Residue Replacements in a Nanobody Designed Against a Nuclear Transport Factor 2 Family Protein

The target is a nuclear transport factor 2 family protein from Comamonadaceae.

Target sequence: MNFGTFISSSGRRAALAALALFALAGCASLQPATPEEAVSARAAQRWKALIAHDWPAAYEFLTPAFRATMNVERYAYRFVGVPRWLDATAVRSAKCEEDRCTVVVNIVVDYPTKANTKTLNTDVTETWLREDGQWYKYEAM

Starting nanobody, numbered sequentially along the chain: QVQLQESGGGLVQAGGSLRLSCAVSGIDVSDKTGYWYRQAPGKQRELVAIILNQFMPIYADSAKGRFTISRDNTKNTVYLQMDNLKPEDTAVYYCNAREGGINYWGQGTQVTVSS

Predicted complex (target, then binder):
């Protein structure tokens, strides 16, 4: 009746399998993000803000030292006249040593030629610094 | 009338440095995208660098790690700092500014890098 029975045995095995899958997923989700994973997520979020022309959101990713010397209104003003991006791309890599990461982001941008418009696919390199447990994009003044 | 004037070229030994200037009159560069191009003899003009604003320089692969594009809005001037120069960097360098759908080009400045 127990295992040879159709419903009770099937339900127990399904429940155990479901618990095992949830336990494995739960264990994986309990692992803290690596510095590289954390900074990559932040860099992608900042670029999403940049592409959306949400300068106040992009500004909040910058180091506290930068934001202490450059308020959000002055920061946003420097983007006046910047054209919309052609394409938003992914973080290609991040490499971290202590409180410093080098992040590589792939972008696509248009540029003029004499005859037409061409597209540049290129990588930009960013420096990210950890301050008080959070990663911030370094920006030169 | 819009005018662009490149300067700062010259002859330099491989491994040396030069700073090119693009002085602009007739438009304000502070809210424009700036560009540097180069053209070697017998070759097509190619992109070197873009400055969207002073926080967003973008480089062609040939320039990455060696060249720095920058802008001084008080002088209405765009710069190209070129370090660790190689003979293959020999070219006429041109700046470009775009206003109202029109591209404005300078006369160019010659850069010659000897071995």
């Amino acid at each position: 009746m127990n295992f040879g029975t159709f419903i009770s045995s099937s339900g127990r095995r399904a429940a155990l399998a479901a618990l095992a899958l949830f336990a494995l997923a739960g264990c994986a989700s309990l692992q803290p993000a690596t510095p590289e994973e954390a900074v990559s997520a932040r860099a992608a979020q900042r670029w999403k803000a940049l592409i959306a022309h949400d300068w106040p959101a992009a500004y909040e990713f910058l180091t506290p030292a930068f934001r202490a010397t450059m308020n959000v209104e002055r920061y946003a003003y420097r983007f006046v006249g910047v054209p919309r991006w052609l394409d938003a791309t992914a973080v290609r890599s991040a490499k971290c040593e202590e409180d410093r990461c080098t992040v590589v982001v792939n972008i696509v941008v248009d540029y003029p030629t004499k005859a037409n418009t061409k597209t540049l696919n290129t990588d930009v390199t960013e420096t990210w610094l950890r301050e008080d447990g959070q990663w911030y994009k370094y920006e030169a003044m | 009338q819009v005018q662009l004037q490149e300067s700062g070229g010259g002859l330099v030994q491989a491994g040396g440095s030069l700073r090119l200037s693009c002085a602009v009159s007739g438009i304000d560069v502070s809210d424009k995208t700036g560009y540097w191009y180069r053209q070697a003899p017998g070759k097509q003009r190619e992109l070197v660098a873009i400055i969207l604003n002073q926080f967003m320089p973008i480089y062609a692969d040939s320039a990455k790690g060696r060249f720095t594009i920058s802008r001084d809005n008080t002088k209405n001037t765009v710069y190209l700092q070129m370090d660790n120069l190689k003979p293959e960097d020999t070219a006429v360098y041109y700046c470009n500014a775009r206003e109202g759908g029109i591209n404005y080009w300078g006369q160019g400045t010659q850069v010659t890098v000897s071995s």

All structures and outcomes described here are computed predictions, and none has been measured.

1. The variant Q54Y/R98F/N103E alters the binder's CDR2 and CDR3. Gln54 has no steady contact, Arg98 grazes the target's Pro112, and Asn103 packs against that proline. The variant ranks worse than the starting design. Tyr54 reaches the target's Arg78, but Phe98 finds no steady partner and Glu103 only brushes the target. The binder's Asn53 also loses its hydrogen bond to the Arg78 backbone. These losses may outweigh the gains.

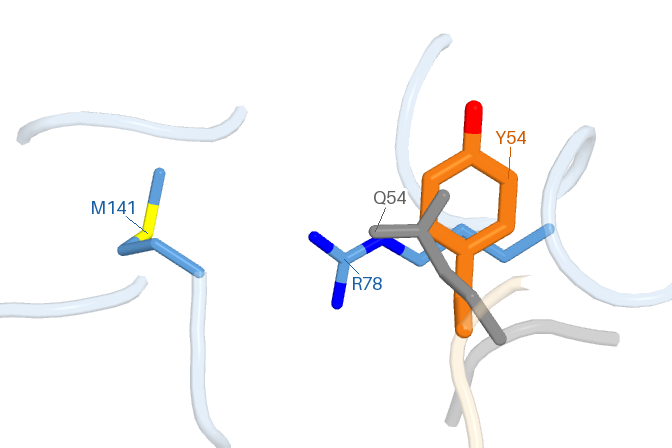
Q54Y beside the target's Arg78 and Met141, with the old side chain in gray, the new one in orange and target residues in blue. Dashes in these pictures mark polar contacts in a single prediction; a bond that most other predictions lack is treated as absent in the text.

2. In T33S/I58N/R98K, the binder gives up Ile58, which rests on the target's Ile107, and Thr33 and Arg98, which lightly touch the target's Pro83 and Pro112. The set is predicted to be severely damaging, and no reliable pose emerges. Placing a polar amide against a hydrophobic strand residue is a plausible cause.

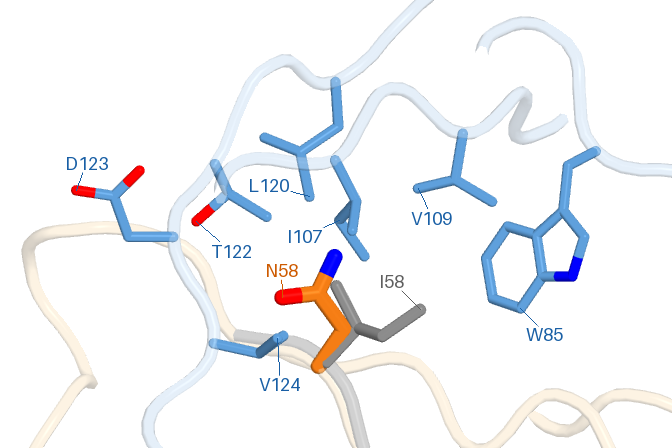
I58N superimposed on the earlier pose, near the target's Trp85, Ile107, Val109 and Thr122.

3. D31L/I50N/I58Y again replaces the binder's Ile58, together with Asp31, which skims the target's Val80, and Ile50, which skims its Val109 and Tyr111. The variant ranks far worse and cannot be placed with confidence. Asn50 may be too polar for these neighbours, or Tyr58 too bulky.

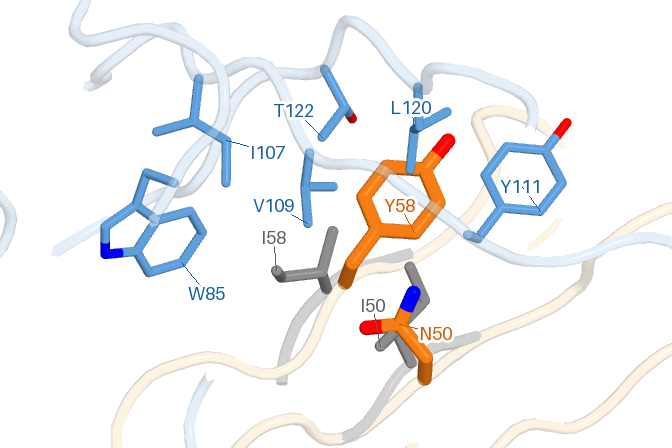
I58Y and I50N superimposed on the earlier pose, near the target's Ile107, Val109 and Tyr111.

4. K32N/Q54Y/I58L changes two binder residues without steady contacts, Lys32 and Gln54, along with Ile58 on the target's Ile107. The modelled interface improves, and this variant becomes the running best. Leu58 spans the target's Ile107, Val109 and Thr122, Tyr54 lies against its Arg78, and Asn32 remains free. The binder's Phe55 also gains the target's Phe79 and Val82. Since Tyr54 appeared in the poorer variant 1 too, leucine's broader hydrophobic fit is an attractive explanation, although it is not isolated.

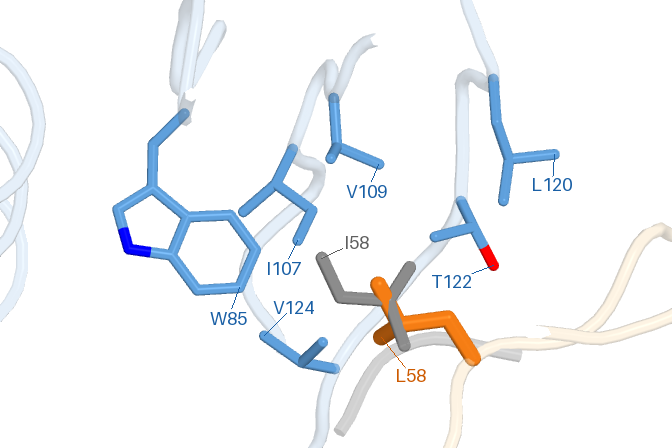
I58L among the target's Trp85, Ile107, Val109 and Thr122.

5. I50L/Y59D/N103K replaces the binder's Ile50, at the edge of the target's Tyr111 and Leu120; Tyr59, whose backbone hydrogen-bonds to the target's Thr122; and Asn103, on its Pro112. The combination is predicted to impair binding greatly, leaving no dependable pose. A backbone bond needs no particular side chain, but the tyrosine may help hold that backbone in place.

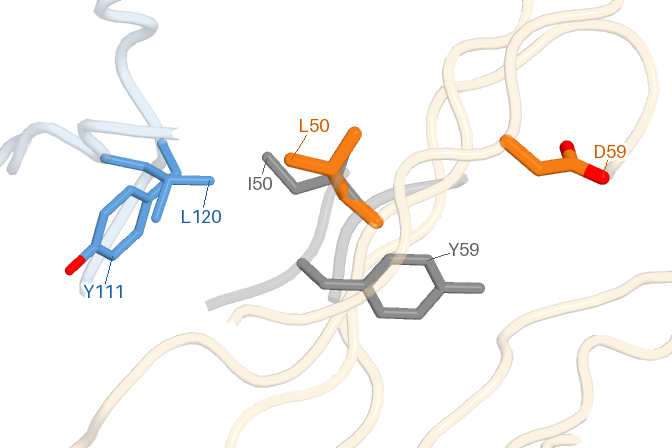
Y59D and I50L superimposed on the earlier pose, with the target's Tyr111 and Leu120.

6. Y35F/L58D/Y59F removes hydroxyls from the binder's Tyr35, which packs against the target's Tyr111 and Pro112, and from Tyr59, the backbone partner of its Thr122. It also replaces Leu58 on the Ile107 and Val109 patch of the target. The variant ranks far worse, with no credible docking. Burying an aspartate on that nonpolar patch is probably the costliest change.

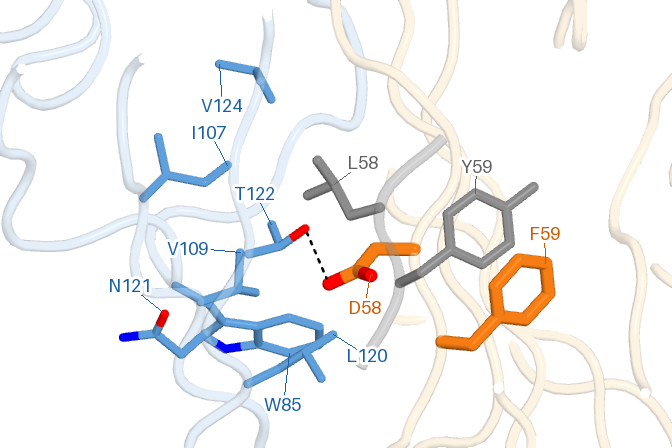
L58D and Y59F near the target's Ile107, Val109, Asn121 and Thr122.

7. Y35R/L52W/L58S alters the same binder residues Tyr35 and Leu58, plus Leu52, which sits on the target's Pro83. The modelled interface deteriorates sharply, and the pose becomes uncertain. Serine offers little nonpolar surface, arginine puts a charge where a ring packed, and tryptophan may crowd the proline. Any of these could be responsible.

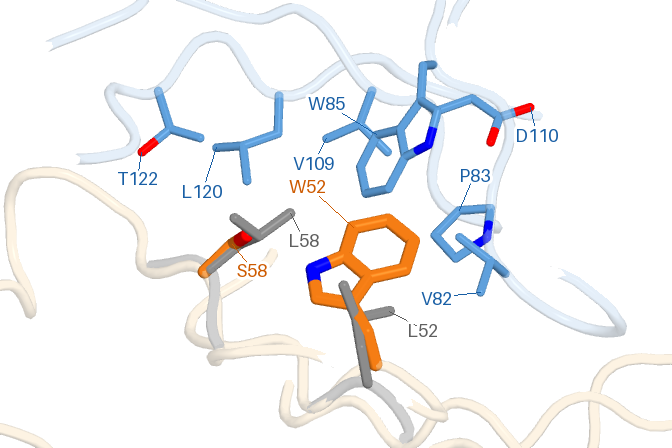
L52W and L58S superimposed on the earlier pose, near the target's Pro83, Trp85, Val109 and Thr122.

8. F55G/R98F/N103E removes the binder's Phe55 ring from the target's Arg78, Phe79 and Val82, and replaces Arg98 and Asn103 beside its Pro112. The variant ranks better and becomes the running best. Gly55 has no steady contact, but Tyr54 now reaches the target's Phe79, and Asn53 regains the bond to the Arg78 backbone that it lost in variant 4. Phe98 covers the target's Pro112 and Thr113, and Glu103 meets its Lys114, while the binder's Tyr37 lets go of Tyr111 and Pro112. The same CDR3 pair made little contact in variant 1, so its value seems to depend on context, perhaps on glycine letting CDR2 settle differently.

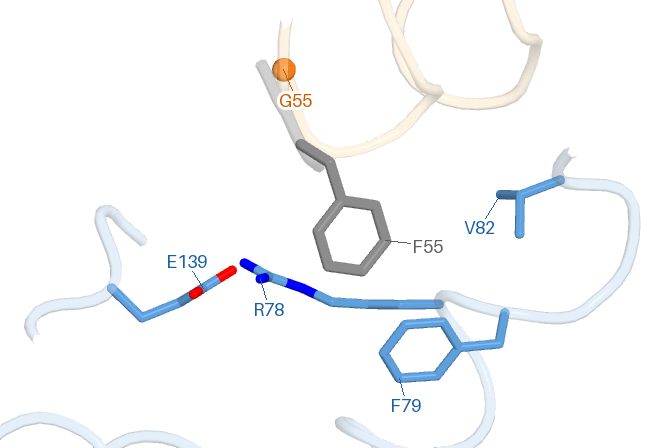
F55G beside the target's Arg78, Phe79, Val82 and Glu139.

9. D28T/F98W/E99V changes the binder's Phe98, on the target's Pro112 and Thr113, and Asp28 and Glu99, which have no steady contacts. It is predicted to be advantageous and is carried forward as the running best. Trp98 extends to the target's Lys114, which the binder's Glu103 no longer contacts, while Thr28 and Val99 find no partners. The larger ring probably covers this target loop more fully, though removing two negative charges may also contribute.

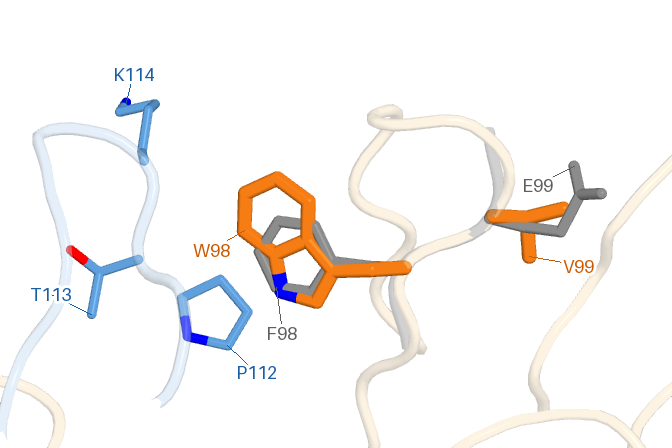
F98W and E99V beside the target's Pro112, Thr113 and Lys114.

10. Y54T/P57T/W98D replaces the binder's Tyr54, on the target's Arg78 and Phe79; Trp98, on its Pro112 to Lys114 loop; and Pro57, which has no steady contact. The variant is predicted to bind much worse. Thr54 packs against Arg78 and bonds to it through the backbone but misses Phe79, and Asp98 merely grazes Pro112. The salt bridge from the binder's Lys64 to the target's Asp123 also disappears. New hydrogen bonds apparently cannot make up for the lost aromatic packing.

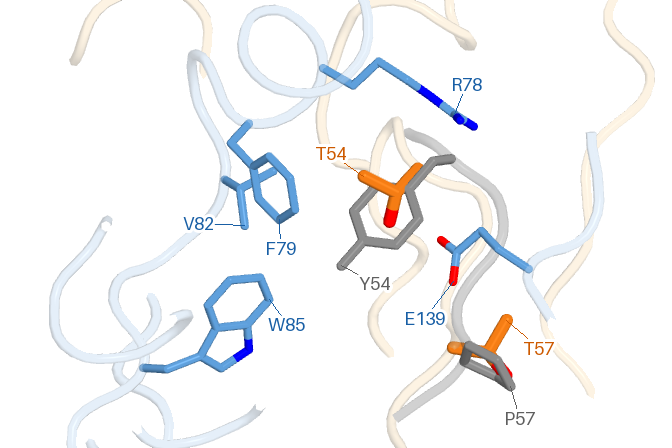
Y54T and P57T near the target's Arg78, Phe79, Val82 and Trp85.

11. I50L/Y54M/L58F keeps hydrophobic character at the binder's Ile50, on the target's Tyr111; Tyr54, on its Arg78 and Phe79; and Leu58, on its Val109 and Thr122. The result ranks far worse. Each new residue retains those partners, and Phe58 adds the target's Ile107 and Val124. However, the binder's Met56 loses Val124 and its Lys64 loses the salt bridge. The bulky ring may displace its neighbours, but the contacts do not explain so large a decline.

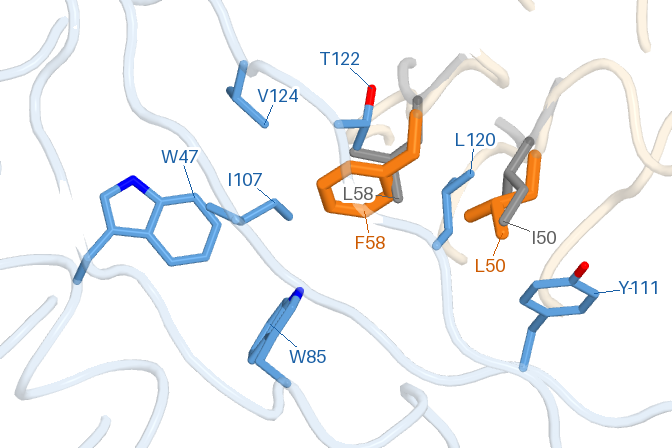
L58F and I50L near the target's Ile107, Tyr111, Thr122 and Val124.

12. L52M/N53A/M56R alters the binder's CDR2, where Leu52 lies against the target's Val82, Pro83 and Trp85, Asn53 bonds to its Arg78 backbone, and Met56 contacts its Trp47 and Val124. The modelled interface deteriorates severely, with no trustworthy pose. Alanine cannot supply a side-chain hydrogen bond, and arginine brings charge to a nonpolar site, so both are likely liabilities.

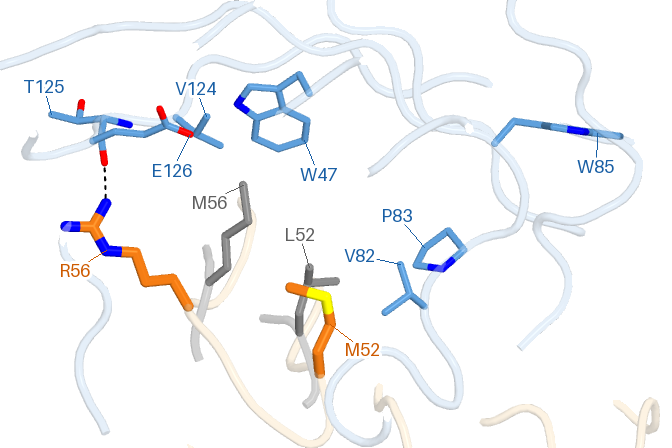
L52M and M56R near the target's Trp47, Val82, Pro83, Trp85 and Val124.

13. Y35F/Y54S/L58Q replaces the binder's Tyr35 on the target's Pro112, Tyr54 on its Arg78 and Phe79, and Leu58 on its Val109 and Thr122. It is predicted to be highly damaging, and the binder's placement is unresolved. Serine and glutamine presumably weaken two separate packing sites, obscuring any effect of Phe35.

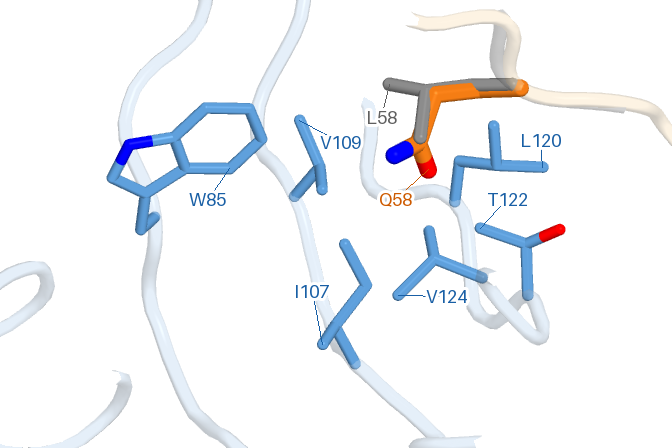
L58Q superimposed on the earlier pose, near the target's Ile107, Val109 and Thr122.

14. T33S/Y35D/Y59R changes the binder's Thr33 and Tyr35, which lie against the target's Pro83 and Pro112, and Tyr59, the backbone partner of its Thr122. The variant ranks far worse and yields no convincing complex. Proline rings suit nonpolar partners, so trimming a methyl group and exchanging a ring for a carboxylate may undermine both contacts.

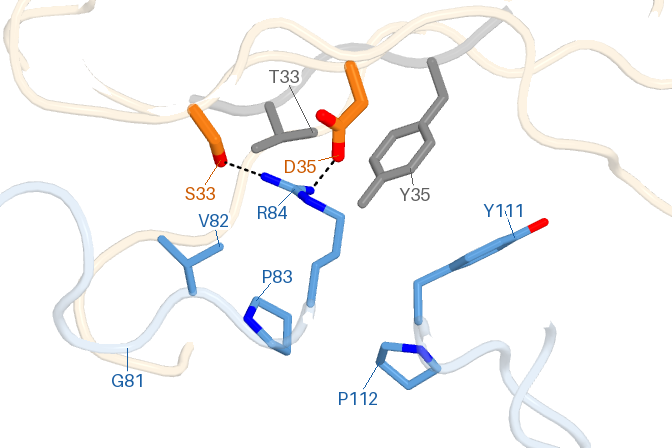
T33S and Y35D near the target's Gly81, Pro83, Tyr111 and Pro112.

15. I50V/L58I/Y59M shortens the binder's Ile50 on the target's Tyr111, reverts Leu58 on its Val109 and Thr122, and replaces Tyr59 beside Thr122. It is predicted to bind far worse, without a well-defined pose. Because Ile58 supported a pose in the starting design, suspicion falls more on Val50 and Met59.

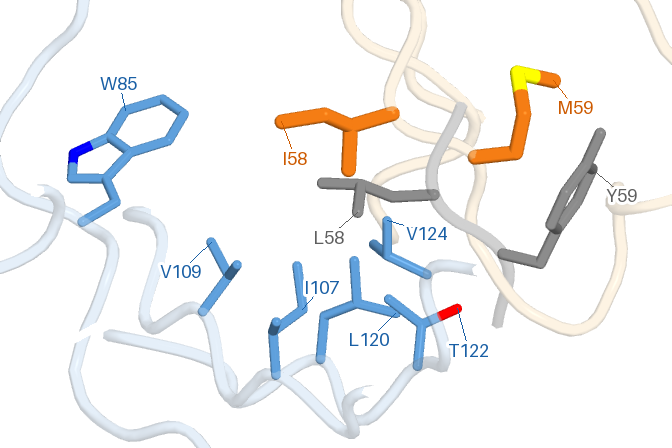
L58I and Y59M near the target's Ile107, Val109, Leu120 and Thr122.

16. Y35G/I50F/Y54R replaces the binder residues that cover the target's Pro112, its Tyr111, and its Arg78 and Phe79, respectively. The variant ranks much worse, and no orientation is reliably predicted. Glycine removes the packing surface at position 35, Phe50 may be too large, and Arg54 would face the like charge of the target's Arg78.

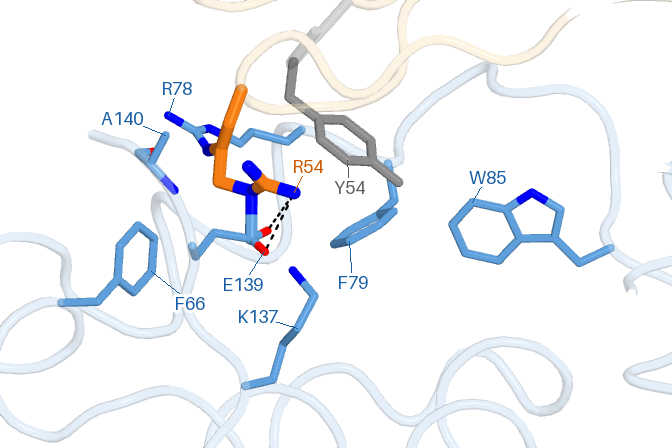
Y54R near the target's Arg78, Phe79, Lys137 and Glu139.

17. Y35F/Y54N/L58R changes the binder's Tyr35 on the target's Pro112, Tyr54 on its Arg78 and Phe79, and Leu58 on its Val109 and Thr122. The set is predicted to impair binding greatly, and the nanobody adopts a different pose. Phe35 now meets the target's Thr89, Val108 and Asn121, and Asn54 has no steady contact. Arg58 packs against the target's Leu86 and Thr119 and forms a salt bridge with its Asp110. The shift suggests that the original hydrophobic site accommodates this charge poorly.

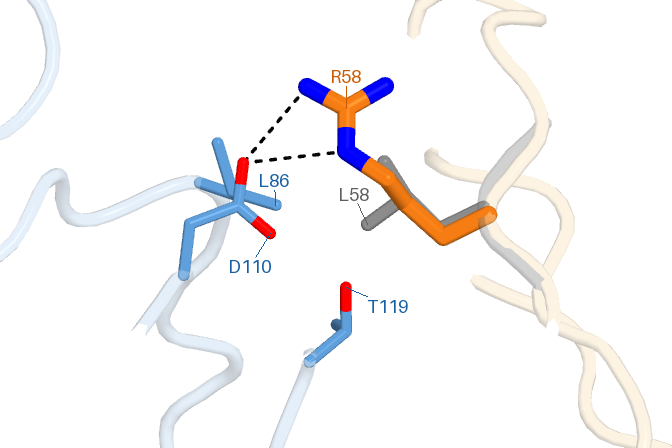
L58R with the target's Leu86, Asp110 and Thr119, the earlier binder being superimposed on the variant's pose.

The best design overall is variant 9, which carries D28T/K32N/Q54Y/F55G/I58L/R98W/E99V/N103E. It ranks far better than the start, and its interface is predicted with confidence.

Final sequence: QVQLQESGGGLVQAGGSLRLSCAVSGITVSDNTGYWYRQAPGKQRELVAIILNYGMPLYADSAKGRFTISRDNTKNTVYLQMDNLKPEDTAVYYCNAWVGGIEYWGQGTQVTVSS

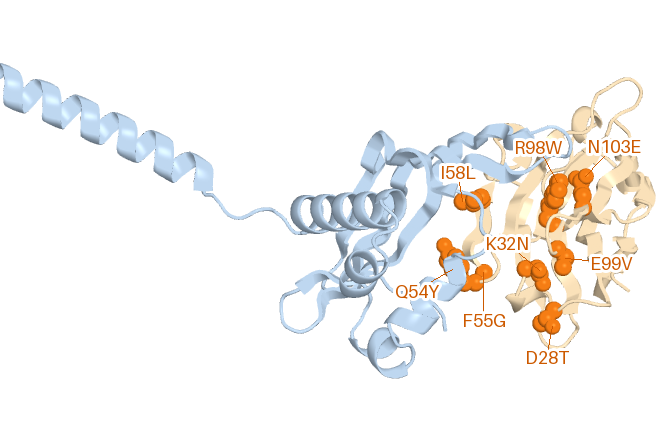
The final complex, with the target in pale blue, the binder in pale orange and side chains that differ from the start as orange spheres.

The predictions favor a largely hydrophobic interface centred on the binder's CDR2. Position 58 appears best served by a medium-sized aliphatic residue, leucine, against the target's Val109 and Thr122. Aromatic rings are favored at 54, over the target's Arg78 and Phe79, and at 98, where tryptophan covers its Pro112 to Lys114 loop, with glycine accepted at 55. The binder's Leu47 and Ile50 pack on the target's Tyr111, Thr33 and Leu52 on its Pro83, Tyr35 on its Pro112, and Met56 on its Trp47 and Val124. Polar links run from the binder's Asn53 to the Arg78 backbone, from its Tyr59 backbone to Thr122, and from its Lys64 to Asp123.

The predictions disfavor polar, charged or aromatic residues at 58, and giving up the rings gained at 54 and 98. Every variant that replaces the binder's Tyr35, Ile50 or Tyr59 ranks far worse, even when the change is conservative. Because all replacements were made in groups, these preferences are inferences from recurring patterns.